# A nanobody against a Legionella DUF2795 protein

Target, a DUF2795 domain-containing protein from Legionella (possibly one domain of it): MSRSQDINPIEVQKYLKGINFPASKQNIIDCAKKNGAPSEVVDTIKNIKEEQFSSPTDISKHINKH

Starting nanobody: QVQLQESGGGLVQAGGSLRLSCAASGSLSSDALMTWYRQAPGKQREWVATMFGDGGTQYASSVEGRFTLSRDNAKNTVYLQMNSLKPEDTAVYYCNLFQDRIEYWGQGTQVTVSS

Predicted starting complex, target first:
């Protein structure tokens, strides 16, 4: 992975195995770290404006949005 | 531009089954997310289940074990098999596609589960 802004949303979803919804951004970050996500993935999640997510699709919609 | 058409809703007794279909008017990409949401009267829309482009699935805890997603790639259609239906499953069910950064919604299909 060369840049956090270029992360494919599907690649982020791979690190979210076991996540429950609704979920906070911090829940998503913690889940990603537990599943071994590299810093680029974690930074991508941190950059999402939304603080609450109701579905896997909801996460993907907002990845790489500024 | 993709259009989504839900079908398969109806009235069923508690304990019964229904299969919902969501047919897309165009090809689904390998990165497509197909999601079912539902909305009961007076409640917020809630997530039911999602199928990822690789065929993986996730379910809300309230439906896991009772609802199953499948798809027919030749027909660009995703199915939601709903078994062991309960009155609390009564809602309008909406199909959602997220593909190529664009979100598409169907018009919804009513599912009513009588006690």
């Amino acid at each position: 992975m060369s840049r956090s802004q270029d992360i494919n949303p599907i690649e982020v979803q791979k690190y979210l195995k076991g996540i429950n919804f609704p979920a906070s951004k911090q829940n998503i970050i913690d889940c990603a770290k537990k599943n071994g996500a590299p810093s680029e993935v974690v930074d991508t999640i941190k950059n999402i404006k939304e603080e609450q997510f109701s579905s896997p699709t909801d996460i993907s919609k907002h990845i790489n949005k500024h | 531009q993709v259009q989504l058409q839900e079908s398969g809703g109806g009235l069923v007794q508690a304990g019964g089954s229904l299969r919902l279909s969501c047919a897309a008017s165009g090809s689904l990409s390998s990165d497509a997310l197909m999601t079912w949401y539902r909305q009961a009267p007076g409640k917020q829309r809630e997530w039911v289940a999602t199928m990822f482009g690789d065929g993986g699935t996730q379910y809300a805890s309230s439906v896991e074990g009772r609802f199953t997603l499948s798809r027919d790639n030749a027909k660009n259609t995703v199915y939601l098999q709903m078994n062991s239906l309960k009155p609390e499953d009564t809602a309008v069910y909406y199909c959602n596609l997220f593909q190529d950064r664009i979100e598409y919604w169907g018009q919804g299909t009513q599912v009513t589960v009588s006690s």

The site on the target combines helical residues I10, Q13, K14, P56, T57, S60 and K61 with loop residues L16, K17, I19, N20, F21, S54, S55, I63 and K65. Numbering runs sequentially along each chain and follows no antibody scheme. All structures here are predicted, and the effect of each swap is inferred from those predictions, not measured.

At the start, the binder's CDR1 places D31 against target I10, and L33 and T35 against target T57. Framework residues Y37 and W47 cover target F21, S55 and P56, while CDR2 brings T50 and F52 to the surface around target P56 and Q13. CDR3 meets the stretch from target T57 to I63 through F98, R101 and E103.

## The target's surface from P56 to I63

The first design swaps R to P at position 101 of the binder, and predicted affinity is essentially unchanged. R101 hydrogen-bonds to the backbone of target S60, K61 and I63, whereas proline makes no lasting contact. Binder F98 also leaves target S60, while binder S61 gains a hydrogen bond to target N20. Either that gain compensates or the arginine's bonds are worth little. The starting design remains the running best.

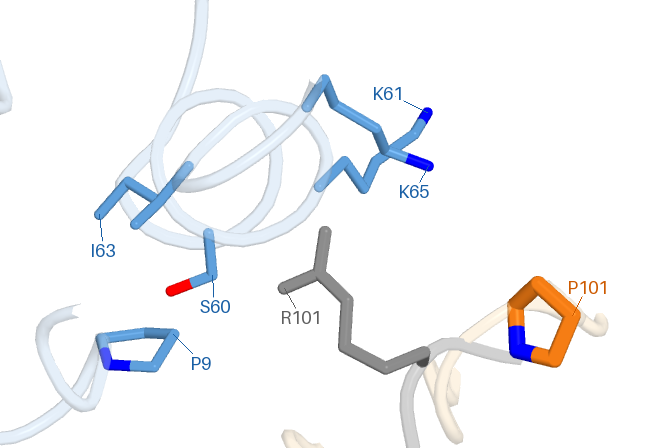
R to P at position 101 near target S60, K61 and I63, with the old side chain gray, the new one orange and target residues blue. Here and below, any dashes link polar atoms that lie close in one sampled model; a bond that most other predictions lack is treated as absent in the text.

With T to D at position 50, in CDR2, computed binding goes down. Both side chains rest against target P56, but binder R101 loses its hydrogen bond to the backbone of target S60. A carboxylate probably pays to shed water beside a proline ring that offers no polar partner. T50 stays.

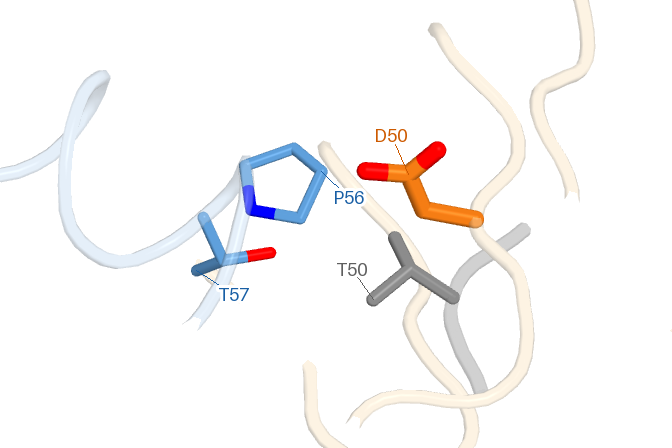
T to D at position 50, with target P56 and T57.

N to Y at position 96, in CDR3, is disfavored by the calculation. The asparagine only grazes target T57, and tyrosine packs against it. In exchange, binder T50 parts from target P56, and binder F98 and R101 both lose target S60. The ring seems to make its contact by displacing its neighbors, and N96 is kept.

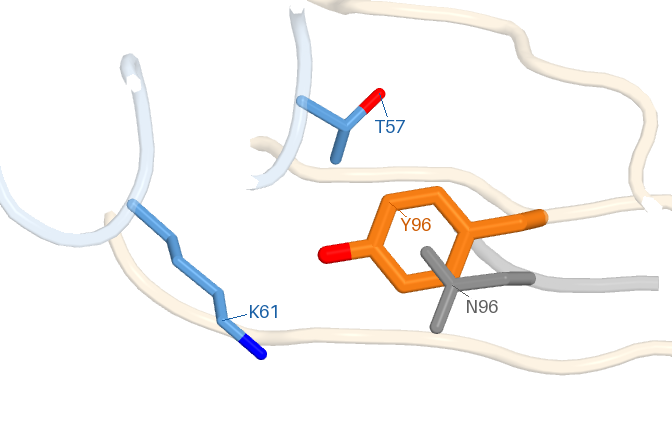
N to Y at position 96, with target T57 and K61.

Swapping F to L at position 98 leaves computed binding about level. Leucine lies against the same target residues as phenylalanine: T57, S60 and K61. Binder R101 gives up its bond to target S60, and binder E103 stops packing on target K61, with no clear penalty. An aromatic ring appears dispensable here, though the running best keeps F98.

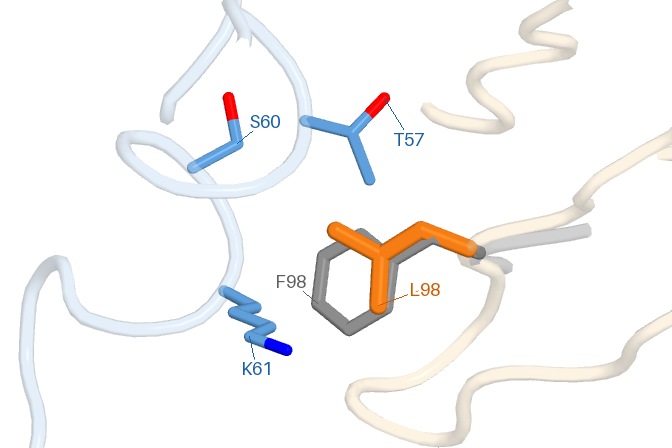
F to L at position 98, with target T57, S60 and K61.

## CDR1 and CDR2 between target I10 and S60

Predicted affinity rises with L to N at position 33. Leucine only packs against target T57. Asparagine preserves that packing and adds hydrogen bonds to target T57 and S60. Both carry hydroxyl groups, so an amide plausibly suits them better than a hydrocarbon of similar size. This design becomes the running best.

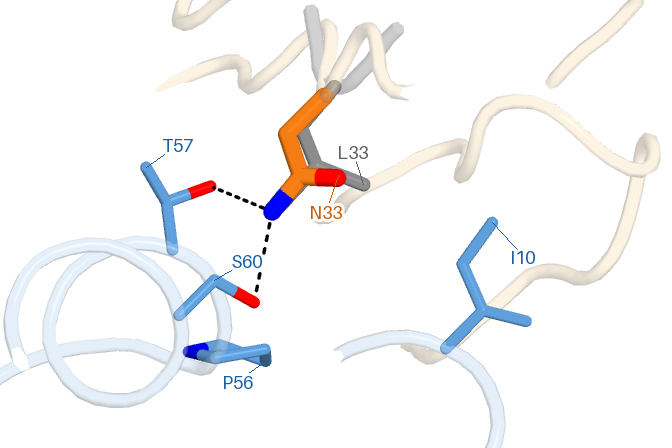
L to N at position 33, with target I10, P56, T57 and S60.

S to M at position 30 is computed to be unfavorable. Neither residue does more than brush target I10, and binder N33 no longer packs on target T57. The longer side chain gains nothing and may disturb how CDR1 sits, so S30 remains.

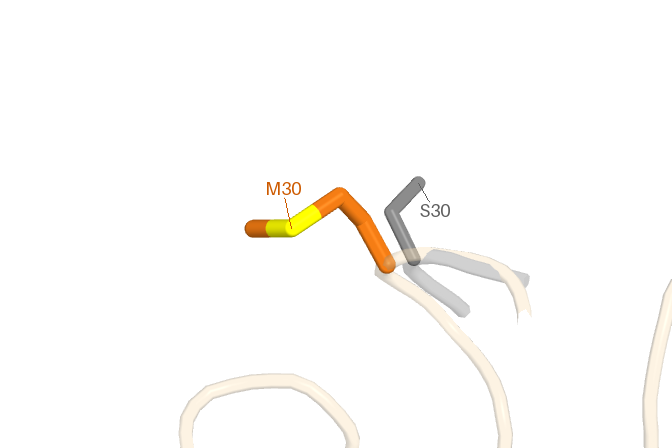
S to M at position 30, with no target residue close enough to be drawn.

The calculation disfavors F to L at position 52. The phenylalanine spans target Q13 and P56, while leucine reaches only Q13. Proline rings often stack well against aromatic faces, and losing that pairing is a likely cost. F52 is retained.

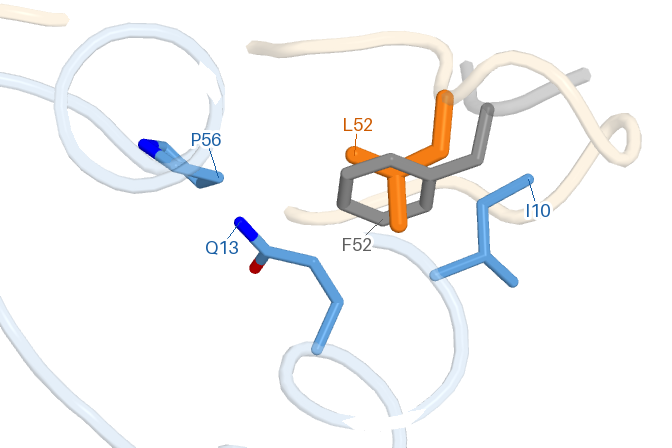
F to L at position 52, with target I10, Q13 and P56.

## CDR3 beside target T57 and K61

When the swap is F to N at position 98, predicted affinity falls sharply. In the running best, F98 lies against target T57 and K61. With asparagine the complex has no reliable predicted arrangement, so there are no new contacts to read. A small amide is presumably a poor cover for the threonine's methyl group and the lysine's hydrocarbon stem. The swap is dropped.

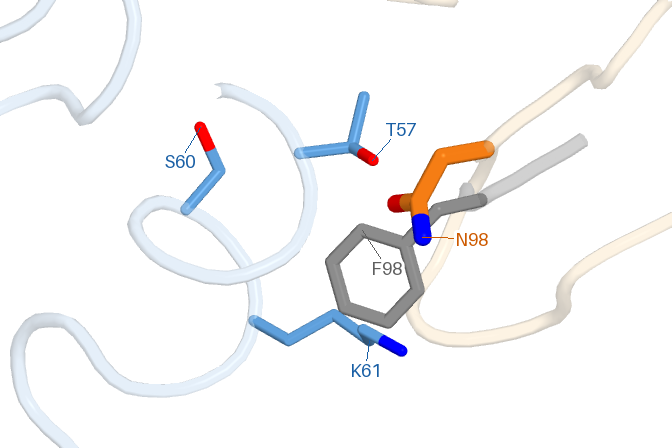
F to N at position 98, with target T57, S60 and K61.

D to R at position 100 is favored by the calculation. Neither side chain holds a contact with the target, so the contacts do not explain the gain. Reversing the charge could alter the shape of CDR3 or its longer-range electrostatics, but that is conjecture. The running best now carries N33 and R100.

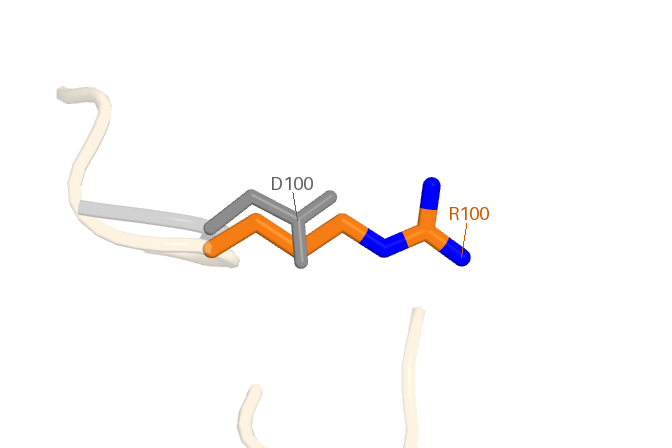
D to R at position 100, with no target residue close enough to be drawn.

Computed binding goes down steeply with F to Q at position 98. The ring's packing on target T57 and K61 gives way to a complex that cannot be placed with confidence. Glutamine is longer than asparagine and fares similarly, which suggests that length does not make up for a polar tip. F98 stays.

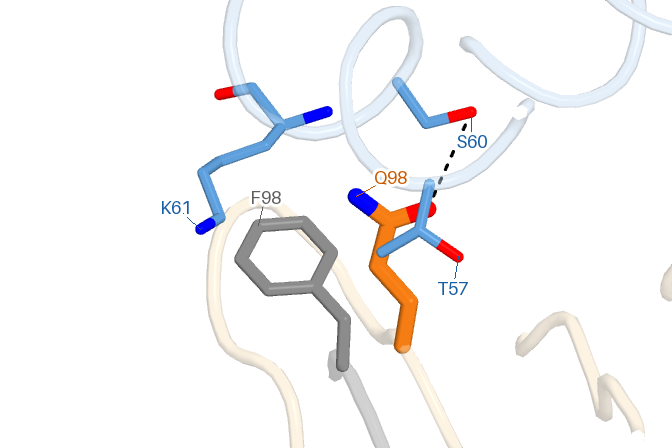
F to Q at position 98, with target T57, S60 and K61.

F to V at position 98 is also computed to be strongly unfavorable, again with no dependable placement of the binder. Valine is hydrophobic, but it is short and branches next to the backbone. Leucine was tolerated, although in the starting design, so reaching target T57 and K61 seems to take both nonpolar character and length. Valine is not adopted.

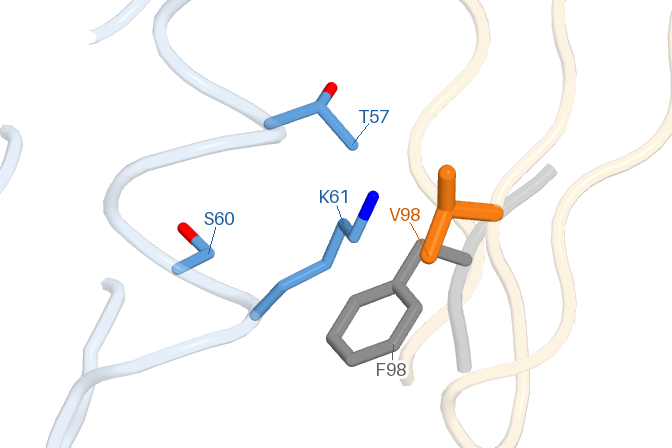
F to V at position 98, with target T57, S60 and K61.

## The loops around target I10, T57 and K61

With F to W at position 52, predicted affinity falls by a wide margin. In the running best, F52 now touches target I10 as well as Q13 and P56, and tryptophan keeps only Q13 and P56. Binder N33 loses its hydrogen bond to target S60, binder T50 leaves target P56, and binder Q58 loses its bond to the backbone of target Q13. Such scattered losses suggest the indole is too bulky, and F52 remains.

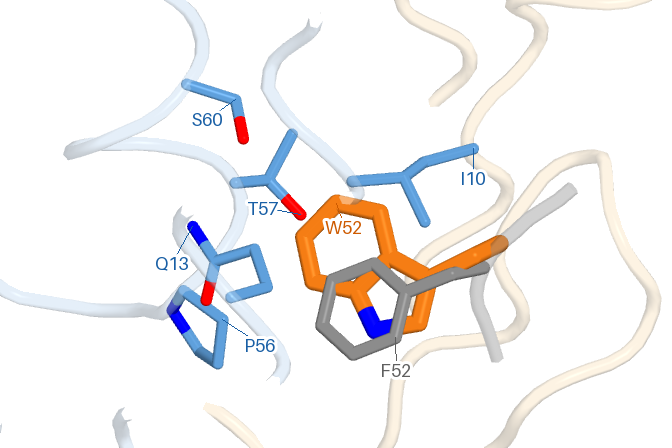
F to W at position 52, with target I10, Q13, P56, T57 and S60.

The calculation disfavors D to M at position 54, in CDR2. The aspartate sits against target I10, but methionine finds no stable contact, and binder N33 loses its bond to target S60. A flexible nonpolar chain evidently need not settle on a nearby isoleucine. D54 is kept.

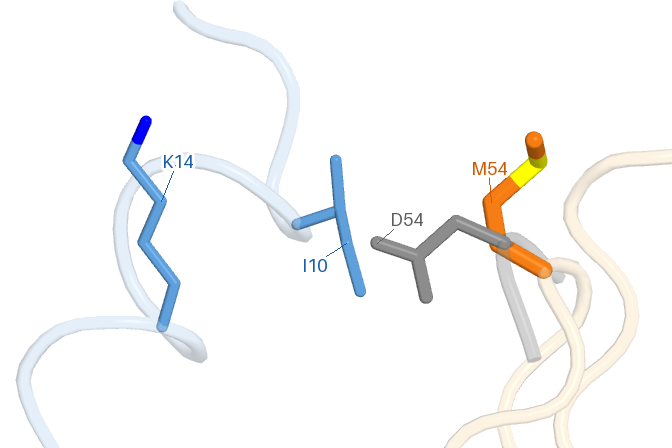
D to M at position 54, with target I10 and K14.

For N to T at position 96, computed binding goes down. The asparagine's faint contact with target T57 disappears, as does binder N33's packing on the same residue. Since both tyrosine and threonine disturb other contacts, N96 may matter mainly by supporting its neighbors. It stays in place.

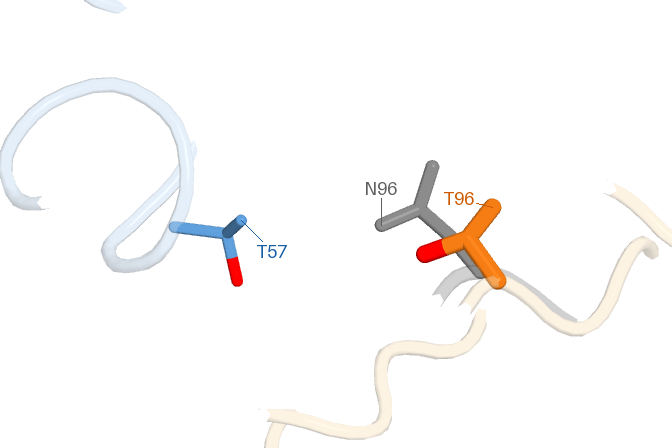
N to T at position 96, with target T57.

E to R at position 103 is heavily disfavored by the calculation. The glutamate packs against target K61 and forms a salt bridge with it, while the arginine design yields no trustworthy model of the complex. The likely cause is that an attractive charge pair becomes a repulsive one. E103 is retained.

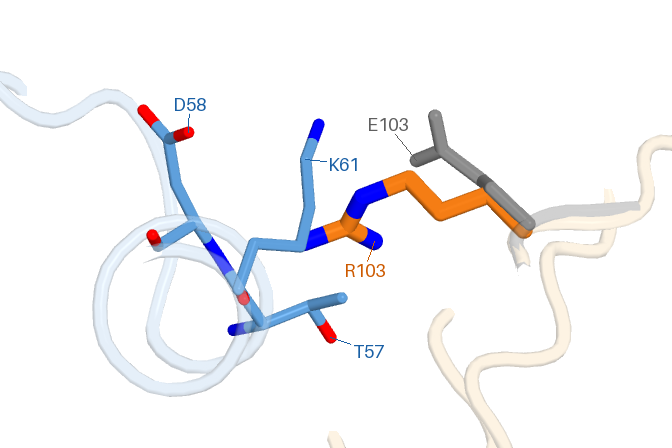
E to R at position 103, with the variant laid onto the earlier design's pose beside target T57, D58 and K61.

Predicted affinity falls a long way with F to S at position 98. The binder's position again becomes uncertain without the ring against target T57 and K61. Serine is both short and polar, lacking each quality that phenylalanine and leucine share. The running best is unchanged.

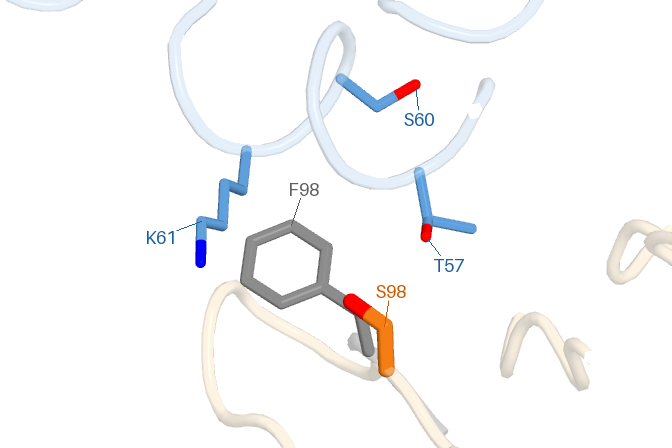
F to S at position 98, with target T57, S60 and K61.

D to F at position 54 is computed to be unfavorable. Phenylalanine touches target I10 just as aspartate does, but binder T50 comes off target P56, and binder Q58 loses its bond to the backbone of target Q13. As with methionine, a larger nonpolar residue unsettles other contacts. With target K14 nearby, the aspartate's charge may also help, and D54 stays.

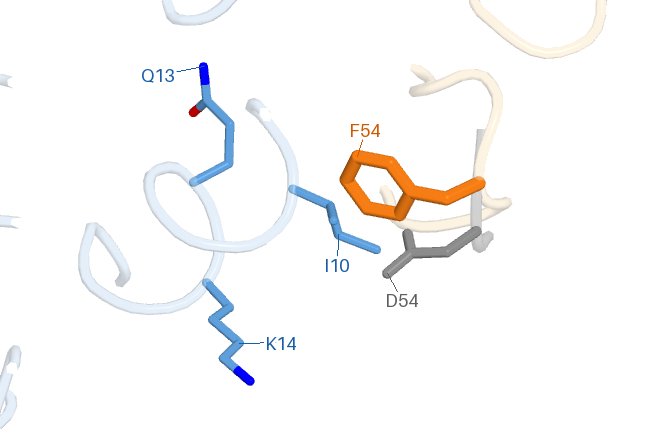
D to F at position 54, with target I10, Q13 and K14.

Computed binding goes down with F to Y at position 52. Tyrosine holds target Q13 and P56 but loses I10. Binder T50 leaves target P56, and binder Q58 shifts its hydrogen bond from the backbone of target Q13 to that of L16. Even an added hydroxyl appears to upset the fit, so F52 is kept.

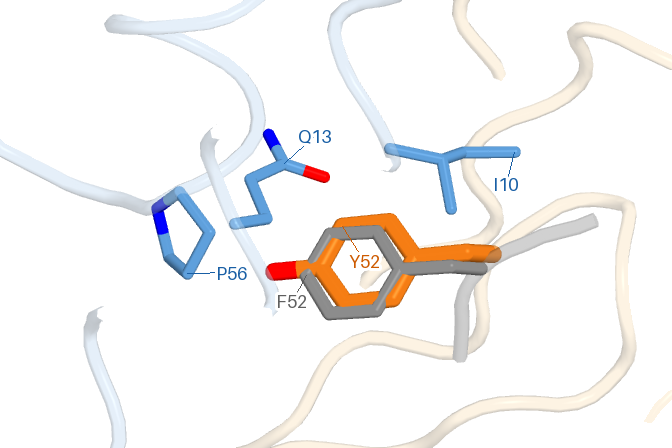
F to Y at position 52, with target I10, Q13 and P56.

N to H at position 33 raises predicted affinity. In the running best, the asparagine packs on target T57 and hydrogen-bonds to target S60. Histidine does both and extends its packing to target I10 and S60, while binder D54 gains a salt bridge with target K14. The imidazole seems to combine a polar edge for the hydroxyl with a flat face for packing. This design becomes the running best.

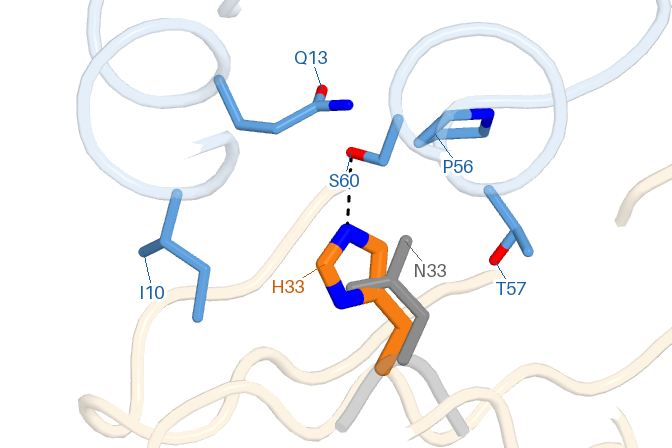
N to H at position 33, with target I10, Q13, P56, T57 and S60.

## The whole interface

The best design overall has this sequence: QVQLQESGGGLVQAGGSLRLSCAASGSLSSDAHMTWYRQAPGKQREWVATMFGDGGTQYASSVEGRFTLSRDNAKNTVYLQMNSLKPEDTAVYYCNLFQRRIEYWGQGTQVTVSS

It differs from the start by L to H at position 33 and D to R at position 100. Its predicted affinity is far higher, and its interface is modelled with confidence.

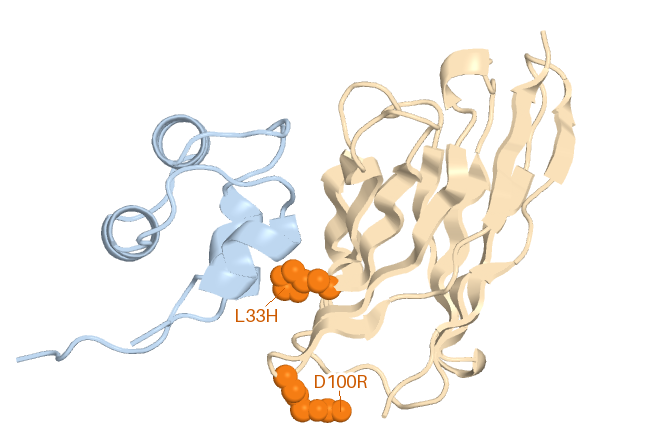
The whole final complex, with the target pale blue, the binder pale orange and the side chains that differ from the start as orange spheres.

The predictions favor a binder that covers target I10, P56, T57, S60 and K61 with closely fitted side chains. Binder position 33 does best with a residue that both packs and hydrogen-bonds, histidine ahead of asparagine and asparagine ahead of leucine. Position 52 favors phenylalanine across target I10, Q13 and P56, over both smaller and larger replacements. Position 98 needs a sizable hydrophobic side chain, phenylalanine or perhaps leucine, against target T57 and K61.

Acidic residues suit the target's lysines in the model, with binder E103 paired to K61 and binder D54 to K14. Arginine is favored over aspartate at position 100 for reasons the contacts do not reveal, while R101 appears replaceable despite its hydrogen bonds. Binder T35, Y37 and W47 keep their contacts with target T57, S55, P56 and F21, but no swap tests their importance.

The predictions weigh most heavily against short or polar residues at binder position 98, tryptophan at 52 and a positive charge at 103. They also disfavor aspartate at 50, large nonpolar residues at 30 and 54, and tyrosine or threonine in place of N96.